# Editing a nanobody against ZapA

The nanobody in this design run covers a patch of the cell division protein ZapA made of one face of a helix and the strand beside it. The helix offers small and greasy side chains, with acidic ones toward either end.

ZapA sequence: MTIKQLEVNILEQSYRLACPPEHEADLLASVSRVDAEMSKVRAQSSVRGTDRIAVMAALSLASELLALEKSIAAGQAFPAEEIQSRMQRMNERLSAVIDQYQS

Starting nanobody: QVQLQESGGGLVQAGGSLRLSCAASGITIGETIAAWYRQTPGKQRERIAIIFPTGNIFYVDSVKGRFTISRDDAKNTMYLQMNSLIPEDTAVYYCNLLRVRGGRPTEFWGRGTQVTVSS

Structure prediction before any mutation:
Amino acid sequence: MTIKQLEVNILEQSYRLACPPEHEADLLASVSRVDAEMSKVRAQSSVRGTDRIAVMAALSLASELLALEKSIAAGQAFPAEEIQSRMQRMNERLSAVIDQYQS
Amino acid sequence: QVQLQESGGGLVQAGGSLRLSCAASGITIGETIAAWYRQTPGKQRERIAIIFPTGNIFYVDSVKGRFTISRDDAKNTMYLQMNSLIPEDTAVYYCNLLRVRGGRPTEFWGRGTQVTVSS
């Protein structure tokens, strides 16, 4: 059983992540999504500190997940692209609201 | 019809430089997780440099400070500038693009280009 160490940077922090080789693509996709969310939070707000930016990014992703879970429970069609579009718009709205309270 | 075309490989003396290019069609490089891999015979393919859609970049220690990955979105081309080459850099170099849609990653590979560094 071969475990790979994947080294990545997210907002100036280095992380080493162990994963089986067959899951590397999924892990990289996850890293890329977290990187994008944290970069957006930093660009769209005055929030300082990597830990605070990470919390805001996690809240944005959790809100997106909850919206997806509601959509599935309601029996809506499952076009992944449509769900992603709705989540992206929600993330943008949450970031703007958080900026409003933290500036 | 995604096509990746590497170029710029060849034979070079130790201490020399090469610039690899990976031109893409049918896919937008700037929206992908783009990487350079290399492989020597009998070894597993190794990712040596990666650039994310945000522009964030990572290198493995063995090439850090010597290699530079970059992306030209207008030309839809990824580059690897390789300086201070040593014989241990001899390998087939591959460009790799990872496109994520609906949470599903799909990989695209180039055919590879040989780099040979003579001592």
């Amino acid at each position: 059983m071969t475990i790979k160490q994947l080294e990545v940077n997210i907002l100036e922090q280095s992380y080493r992540l162990a994963c089986p080789p067959e899951h590397e693509a999924d892990l990289l996709a996850s890293v890329s999504r977290v990187d994008a969310e944290m970069s957006k939070v930093r660009a769209q707000s005055s929030v300082r500190g990597t830990d605070r930016i990470a919390v805001m990014a996690a809240l944005s992703l959790a809100s997106e997940l909850l919206a997806l879970e509601k959509s599935i429970a309601a029996g809506q069609a499952f076009p992944a692209e449509e769900i992603q579009s709705r989540m992206q718009r929600m993330n943008e709205r949450l970031s703007a609201v958080i900026d409003q309270y933290q500036s | 019809q995604v096509q990746l075309q590497e170029s710029g490989g060849g034979l070079v003396q130790a201490g020399g430089s090469l610039r690899l290019s990976c031109a893409a069609s049918g896919i937008t490089i700037g929206e992908t997780i783009a990487a350079w891999y290399r492989q020597t015979p009998g070894k597993q393919r190794e990712r040596i440099a990666i650039i994310f859609p945000t522009g964030n970049i990572f290198y493995v220690d063995s090439v850090k400070g010597r290699f530079t990955i970059s992306r030209d979105d207008a030309k839809n081309t990824m580059y690897l500038q390789m300086n201070s080459l040593i014989p241990e850099d001899t390998a087939v170099y591959y460009c790799n693009l990872l496109r994520v849609r609906g949470g599903r990653p799909t990989e695209f590979w180039g055919r590879g280009t040989q780099v040979t560094v003579s001592s």

Numbering runs sequentially along each chain, with no antibody scheme applied. All structures and binding changes here are computational predictions, not measurements.

Every edit is to the nanobody. Each mutant is built on, and compared with, the best design so far, called the reference.

## E31R, V100I and E107D

Val100 in the binder's CDR3 loop rests on target Ala29, while binder Glu31 and Glu107 have no steady partners. Do these edits strengthen or weaken the complex?

Prediction: They weaken it greatly. The model cannot place the mutant reliably, so no contacts point to a cause.

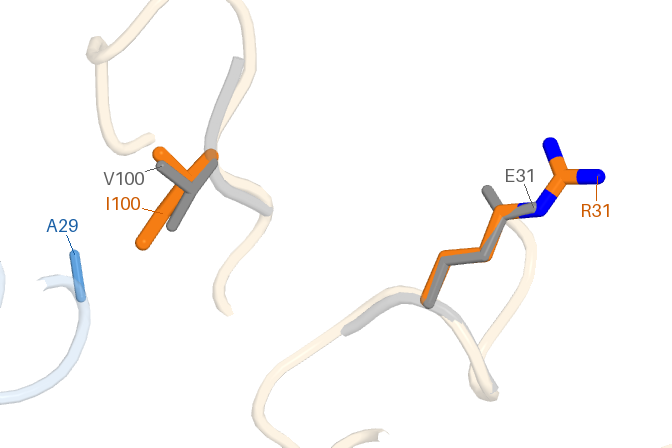
V100I and E31R overlaid on the reference pose near Ala29, with old side chains gray, new ones orange and target residues blue. These views use one predicted model apiece and draw its polar contacts as dashes; only those that persist from model to model count as bonds in the text.

## I33L, I50W and P105V

Binder Ile33 (CDR1) and Ile50 (CDR2) share target Leu28, and Ile33 also meets Ser32. Binder Pro105 (CDR3) lies against target Ala25 and Asp26. Does binding drop?

Prediction: Yes, it drops. Leu33 loses target Ser32, Trp50 trades Leu28 for Glu7, and Val105 trades Asp26 for Ala29. Tryptophan may be too bulky to sit against Leu28.

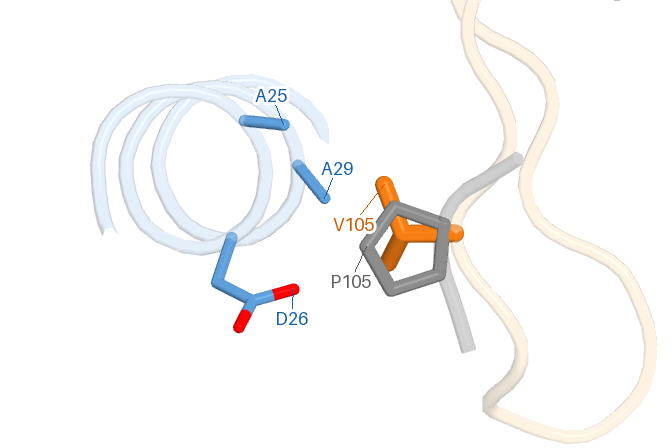
P105V beside target Ala25, Asp26 and Ala29.

## F58W, L98I and G102D

Phe58 in CDR2 touches target Glu7. In CDR3, Leu98 covers target Ala25 and Leu28, and Gly102 has no lasting contact. Is binding lost?

Prediction: No, it's gained, and this mutant becomes the reference. Trp58 spreads across target Glu7, Val8 and Asn9, and binder Ile57 gains a backbone hydrogen bond to Asn9. Ile98 keeps the old partners and Asp102 finds none. The broader ring plausibly secures the strand, though no edit is tested alone.

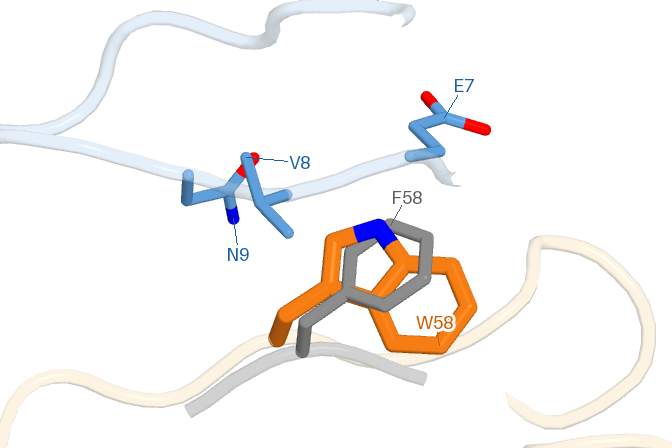
F58W against target Glu7, Val8 and Asn9.

## I33Y, N56S and W58S

Binder Ile33 touches the target helix and Trp58 the strand. Asn56 in CDR2 bridges the two, hydrogen bonding to target Asp35 and the Asn9 backbone. How does this mutant's affinity compare?

Prediction: It falls far short of the reference, with no dependable pose. The serines are probably too short to replace the bridge and the ring.

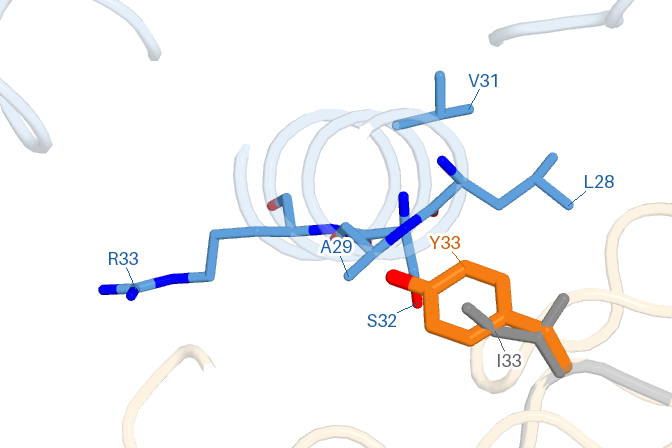
I33Y overlaid on the reference pose near target Leu28, Val31 and Ser32.

## I57V, W58I and V100L

Binder Ile57 and Trp58 hold the target strand, and Val100 meets target Ala29. Are these edits likely to strengthen binding?

Prediction: No, they probably weaken it severely, and the pose becomes uncertain. Isoleucine is greasy but may lack the flat surface needed to cover the strand.

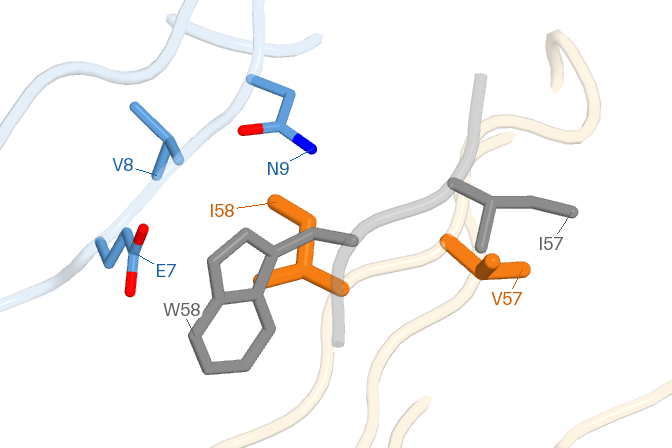
W58I and I57V by target Glu7, Val8 and Asn9.

## I33L, I98E and P105G

Binder Ile33, Ile98 and Pro105 together cover the target helix from Ala25 to Ser32. Do these edits make the binder stickier?

Prediction: No, much less sticky. The pose changes, Glu98 and Gly105 lose steady contact, and Leu33 only grazes target Ala29 and Ser32. A charge likely suits the nonpolar Ala25 and Leu28 poorly, and glycine leaves nothing to pack.

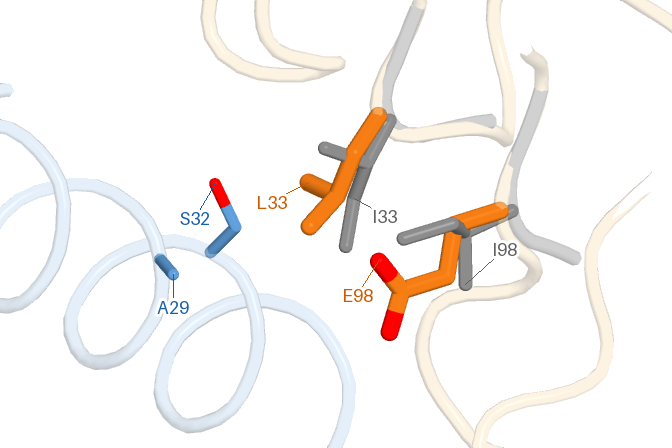
I33L and I98E near target Ala29 and Ser32, with the old binder laid onto the new pose.

## F52L, T54I and I57L

In CDR2, Phe52 leans on target Val31 and Ser32, Thr54 hydrogen bonds to Asp35, and Ile57's backbone bonds to Asn9. Do these edits strengthen or weaken the complex?

Prediction: They weaken it sharply, leaving no trustworthy pose. One suspect is the loss of threonine's hydroxyl, since isoleucine's side chain cannot hydrogen bond to Asp35.

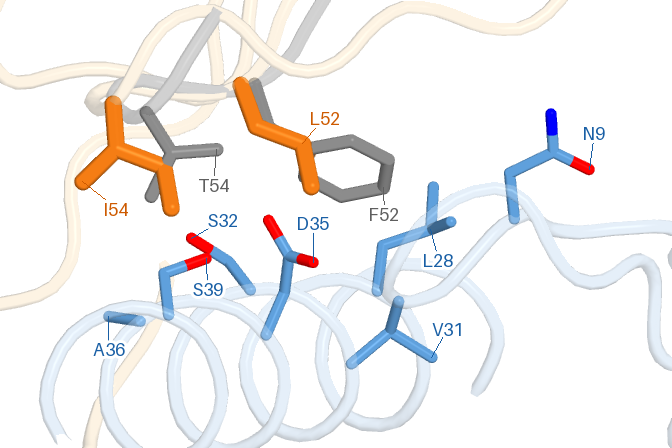
F52L and T54I near target Val31, Ser32, Asp35 and Ala36.

## W58Y, I98L and V100I

Binder Trp58 covers the target strand, while Ile98 and Val100 meet the helix at Ala25, Leu28 and Ala29. Does binding drop?

Prediction: Yes, steeply, and the model settles on no pose. The swaps are conservative, and Leu98 works in the starting design, so the cause is unclear.

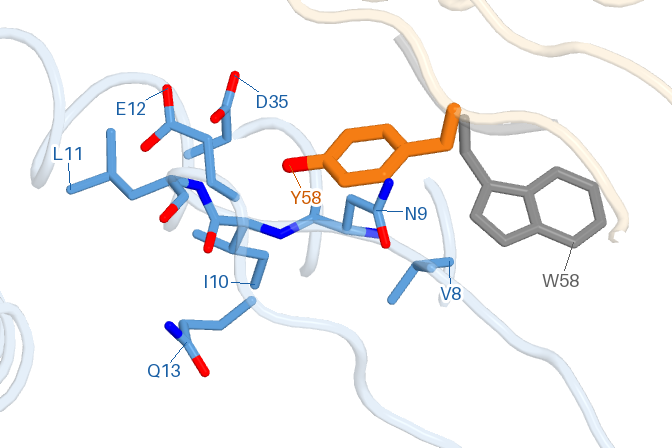
W58Y overlaid on the reference pose near target Val8, Asn9 and Ile10.

## F52L, P53H and E107N

Binder Phe52 meets target Val31 and Ser32, and its neighbor Pro53 just brushes Ser32. Binder Glu107 now touches target Ala25. Is binding lost?

Prediction: No, it's gained, making this the new reference. His53 hydrogen bonds to target Ser32, including through the backbone, and Leu52 sits against Ser32 and Asp35. Binder Asn56 now bonds to the target's Leu11 backbone, while Val100 and Asn107 only skim the helix.

Histidine offers hydrogen-bonding groups that proline lacks, which may explain the gain. F52L also appears in an earlier losing mutant, so its effect is hard to separate from its companions.

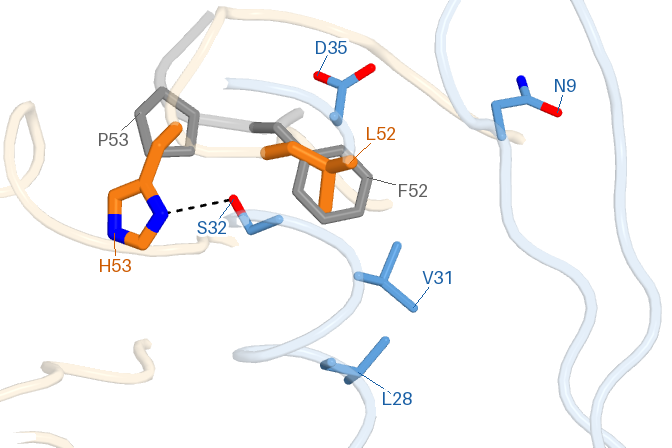
F52L and P53H beside target Val31, Ser32 and Asp35.

## I33V, N56E and I98V

Binder Ile33 touches target Ser32, Asn56 links Asp35 with Leu11, and Ile98 covers Ala25 and Leu28. How does affinity compare after these edits?

Prediction: It falls far below the reference, and no reliable pose emerges. Glu56 would probably repel target Asp35, while the valines offer less packing surface.

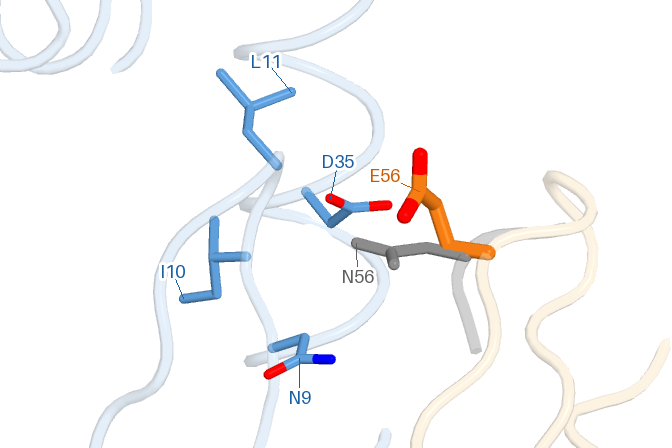
N56E overlaid on the reference pose near target Asn9, Leu11 and Asp35.

## I33V, N56S and I57V

Binder Ile33 meets target Ser32, Asn56 bonds to Asp35 and Leu11, and Ile57 to Asn9. Is shortening all three likely to strengthen binding?

Prediction: No, it probably weakens it greatly, with the placement left unresolved. Serine adds no charge, so Asn56's reach may matter too.

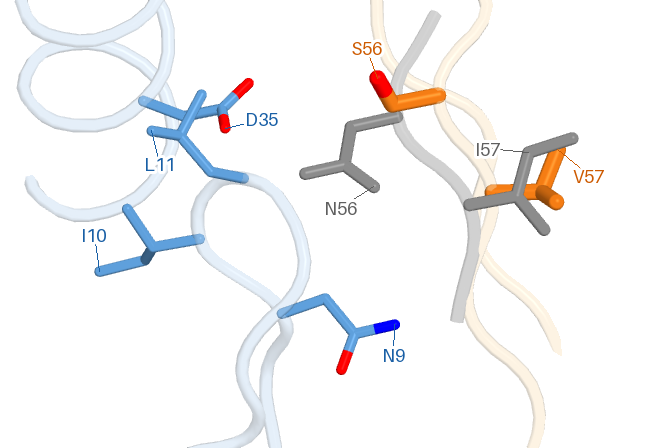
N56S and I57V overlaid on the reference pose near target Asn9, Leu11 and Asp35.

## L52Y, W58R and I98T

Binder Leu52 and Ile98 press on the target helix, and Trp58 on the strand. Do these edits make the binder stickier?

Prediction: No, far less sticky, with no convincing pose. Arginine could in principle pair with target Glu7, but making three packing residues more polar likely costs more.

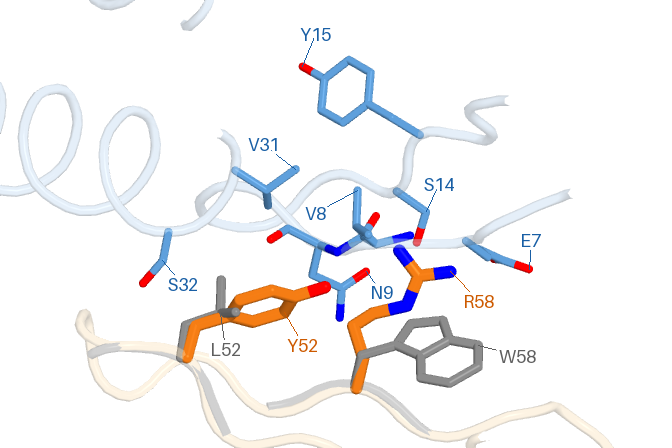
L52Y and W58R overlaid on the reference pose near target Glu7, Asn9 and Ser32.

## L52K, I57S and P105V

Binder Leu52 touches target Ser32 and Asp35, Ile57 bonds to Asn9, and Pro105 meets Ala25 and Asp26. Do these edits strengthen or weaken the complex?

Prediction: They weaken it greatly. Lys52 gains a salt bridge to target Asp35 and a hydrogen bond to Asn9, and Val105 adds Ala29. But Ser57 lets go of the strand, and binder His53 loses its backbone bond to Ser32. Binder Arg47 also loses its salt bridge to target Glu24, and Ile50 leaves Leu28. The new contacts apparently cannot repay these losses.

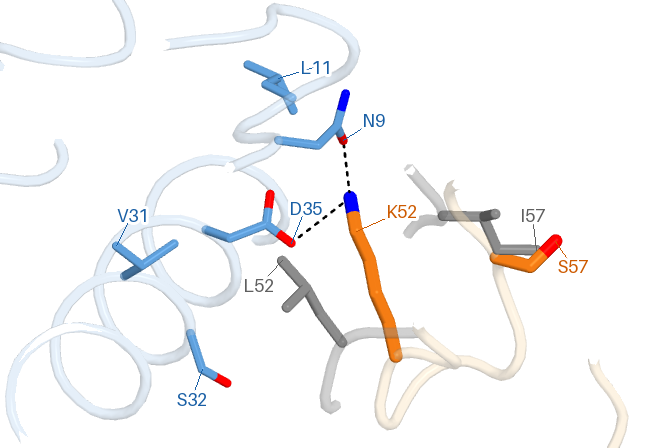
L52K and I57S near target Asn9, Ser32 and Asp35.

## L52F, I98L and V100I

Binder Leu52 meets target Ser32 and Asp35, Ile98 covers Ala25 and Leu28, and Val100 grazes Ala29. Does binding drop?

Prediction: Yes, heavily, and the pose is uncertain. Two edits restore starting residues, casting suspicion on V100I. Every mutant that enlarges Val100 fares badly, though always alongside other edits.

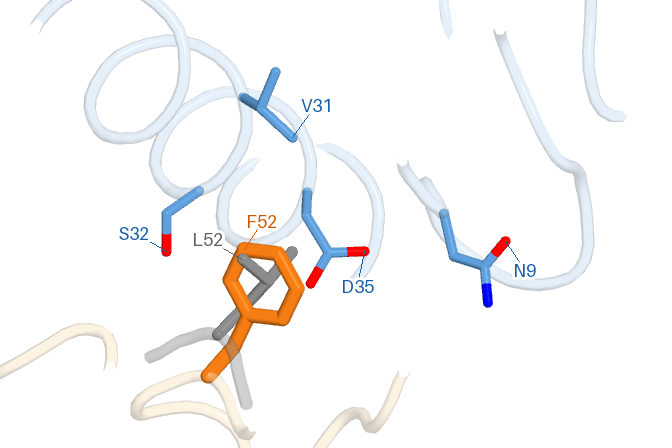
L52F overlaid on the reference pose near target Val31, Ser32 and Asp35.

## I33T, N56V and W58V

Binder Ile33 touches target Ser32, Asn56 ties Asp35 to Leu11, and Trp58 lies along the strand. Is binding lost?

Prediction: Yes, it declines sharply, with no credible pose. Valine can supply neither asparagine's side-chain hydrogen bonds nor tryptophan's breadth, and either loss could contribute.

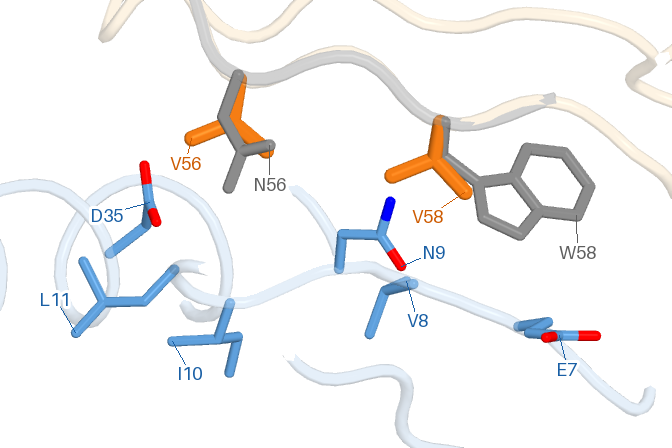
N56V and W58V overlaid on the reference pose near target Glu7, Asn9, Leu11 and Asp35.

## L52F, H53P and W58F

These edits restore starting residues where binder Leu52 and His53 meet target Ser32 and Trp58 spans Glu7 to Asn9. How does affinity compare?

Prediction: It falls short of the reference. Phe52 returns to target Val31, Pro53 only brushes Ser32, and Phe58 touches just Asn9. Binder Asn56 loses its bond to target Leu11. This supports the value of the three CDR2 substitutions as a group.

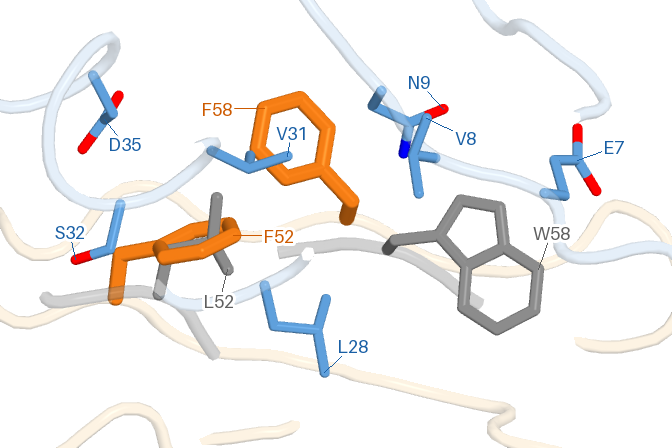
L52F and W58F near target Asn9, Val31, Ser32 and Asp35.

## What ZapA wants from a binder

The best design is the F52L, P53H and E107N mutant, which also carries F58W, L98I and G102D. Its modelled interface is confident, and it is predicted to bind far better than the start.

Final nanobody: QVQLQESGGGLVQAGGSLRLSCAASGITIGETIAAWYRQTPGKQRERIAIILHTGNIWYVDSVKGRFTISRDDAKNTMYLQMNSLIPEDTAVYYCNLIRVRDGRPTNFWGRGTQVTVSS

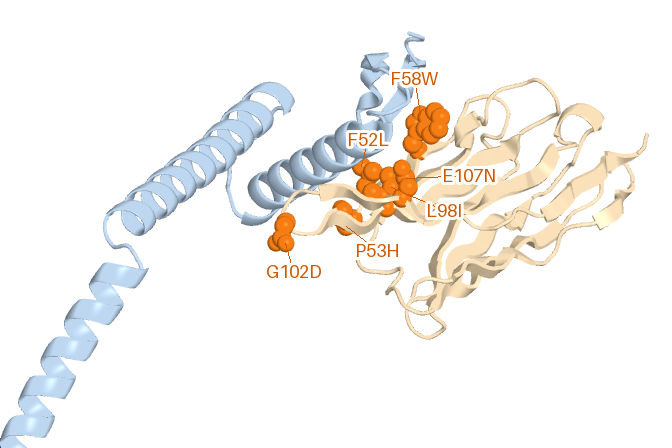
The final complex, with ZapA pale blue, the nanobody pale orange and side chains that differ from the start as orange spheres.

The predictions favor a CDR2 that grips both strand and helix. On the strand, that means a broad ring, Trp58, over target Glu7 to Asn9, and Ile57's backbone bonded to Asn9. On the helix, it means Leu52 and a hydrogen-bonding His53 at target Ser32, with neutral donors Thr54 and Asn56 at Asp35.

They also favor keeping nonpolar binder residues along the helix: Ile33 at target Ser32, Ile50 and Ile98 at Leu28, and Pro105 at Ala25. In the framework, Tyr37 hydrogen bonds to target Glu24 and Arg47 forms a salt bridge with it, though neither is ever edited.

Because edits come in threes, the warnings are inferences. The predictions discourage acids at binder positions 56 and 98, shrinking Asn56 or Trp58, enlarging Ile50 or Val100, and trading established contacts for a new salt bridge.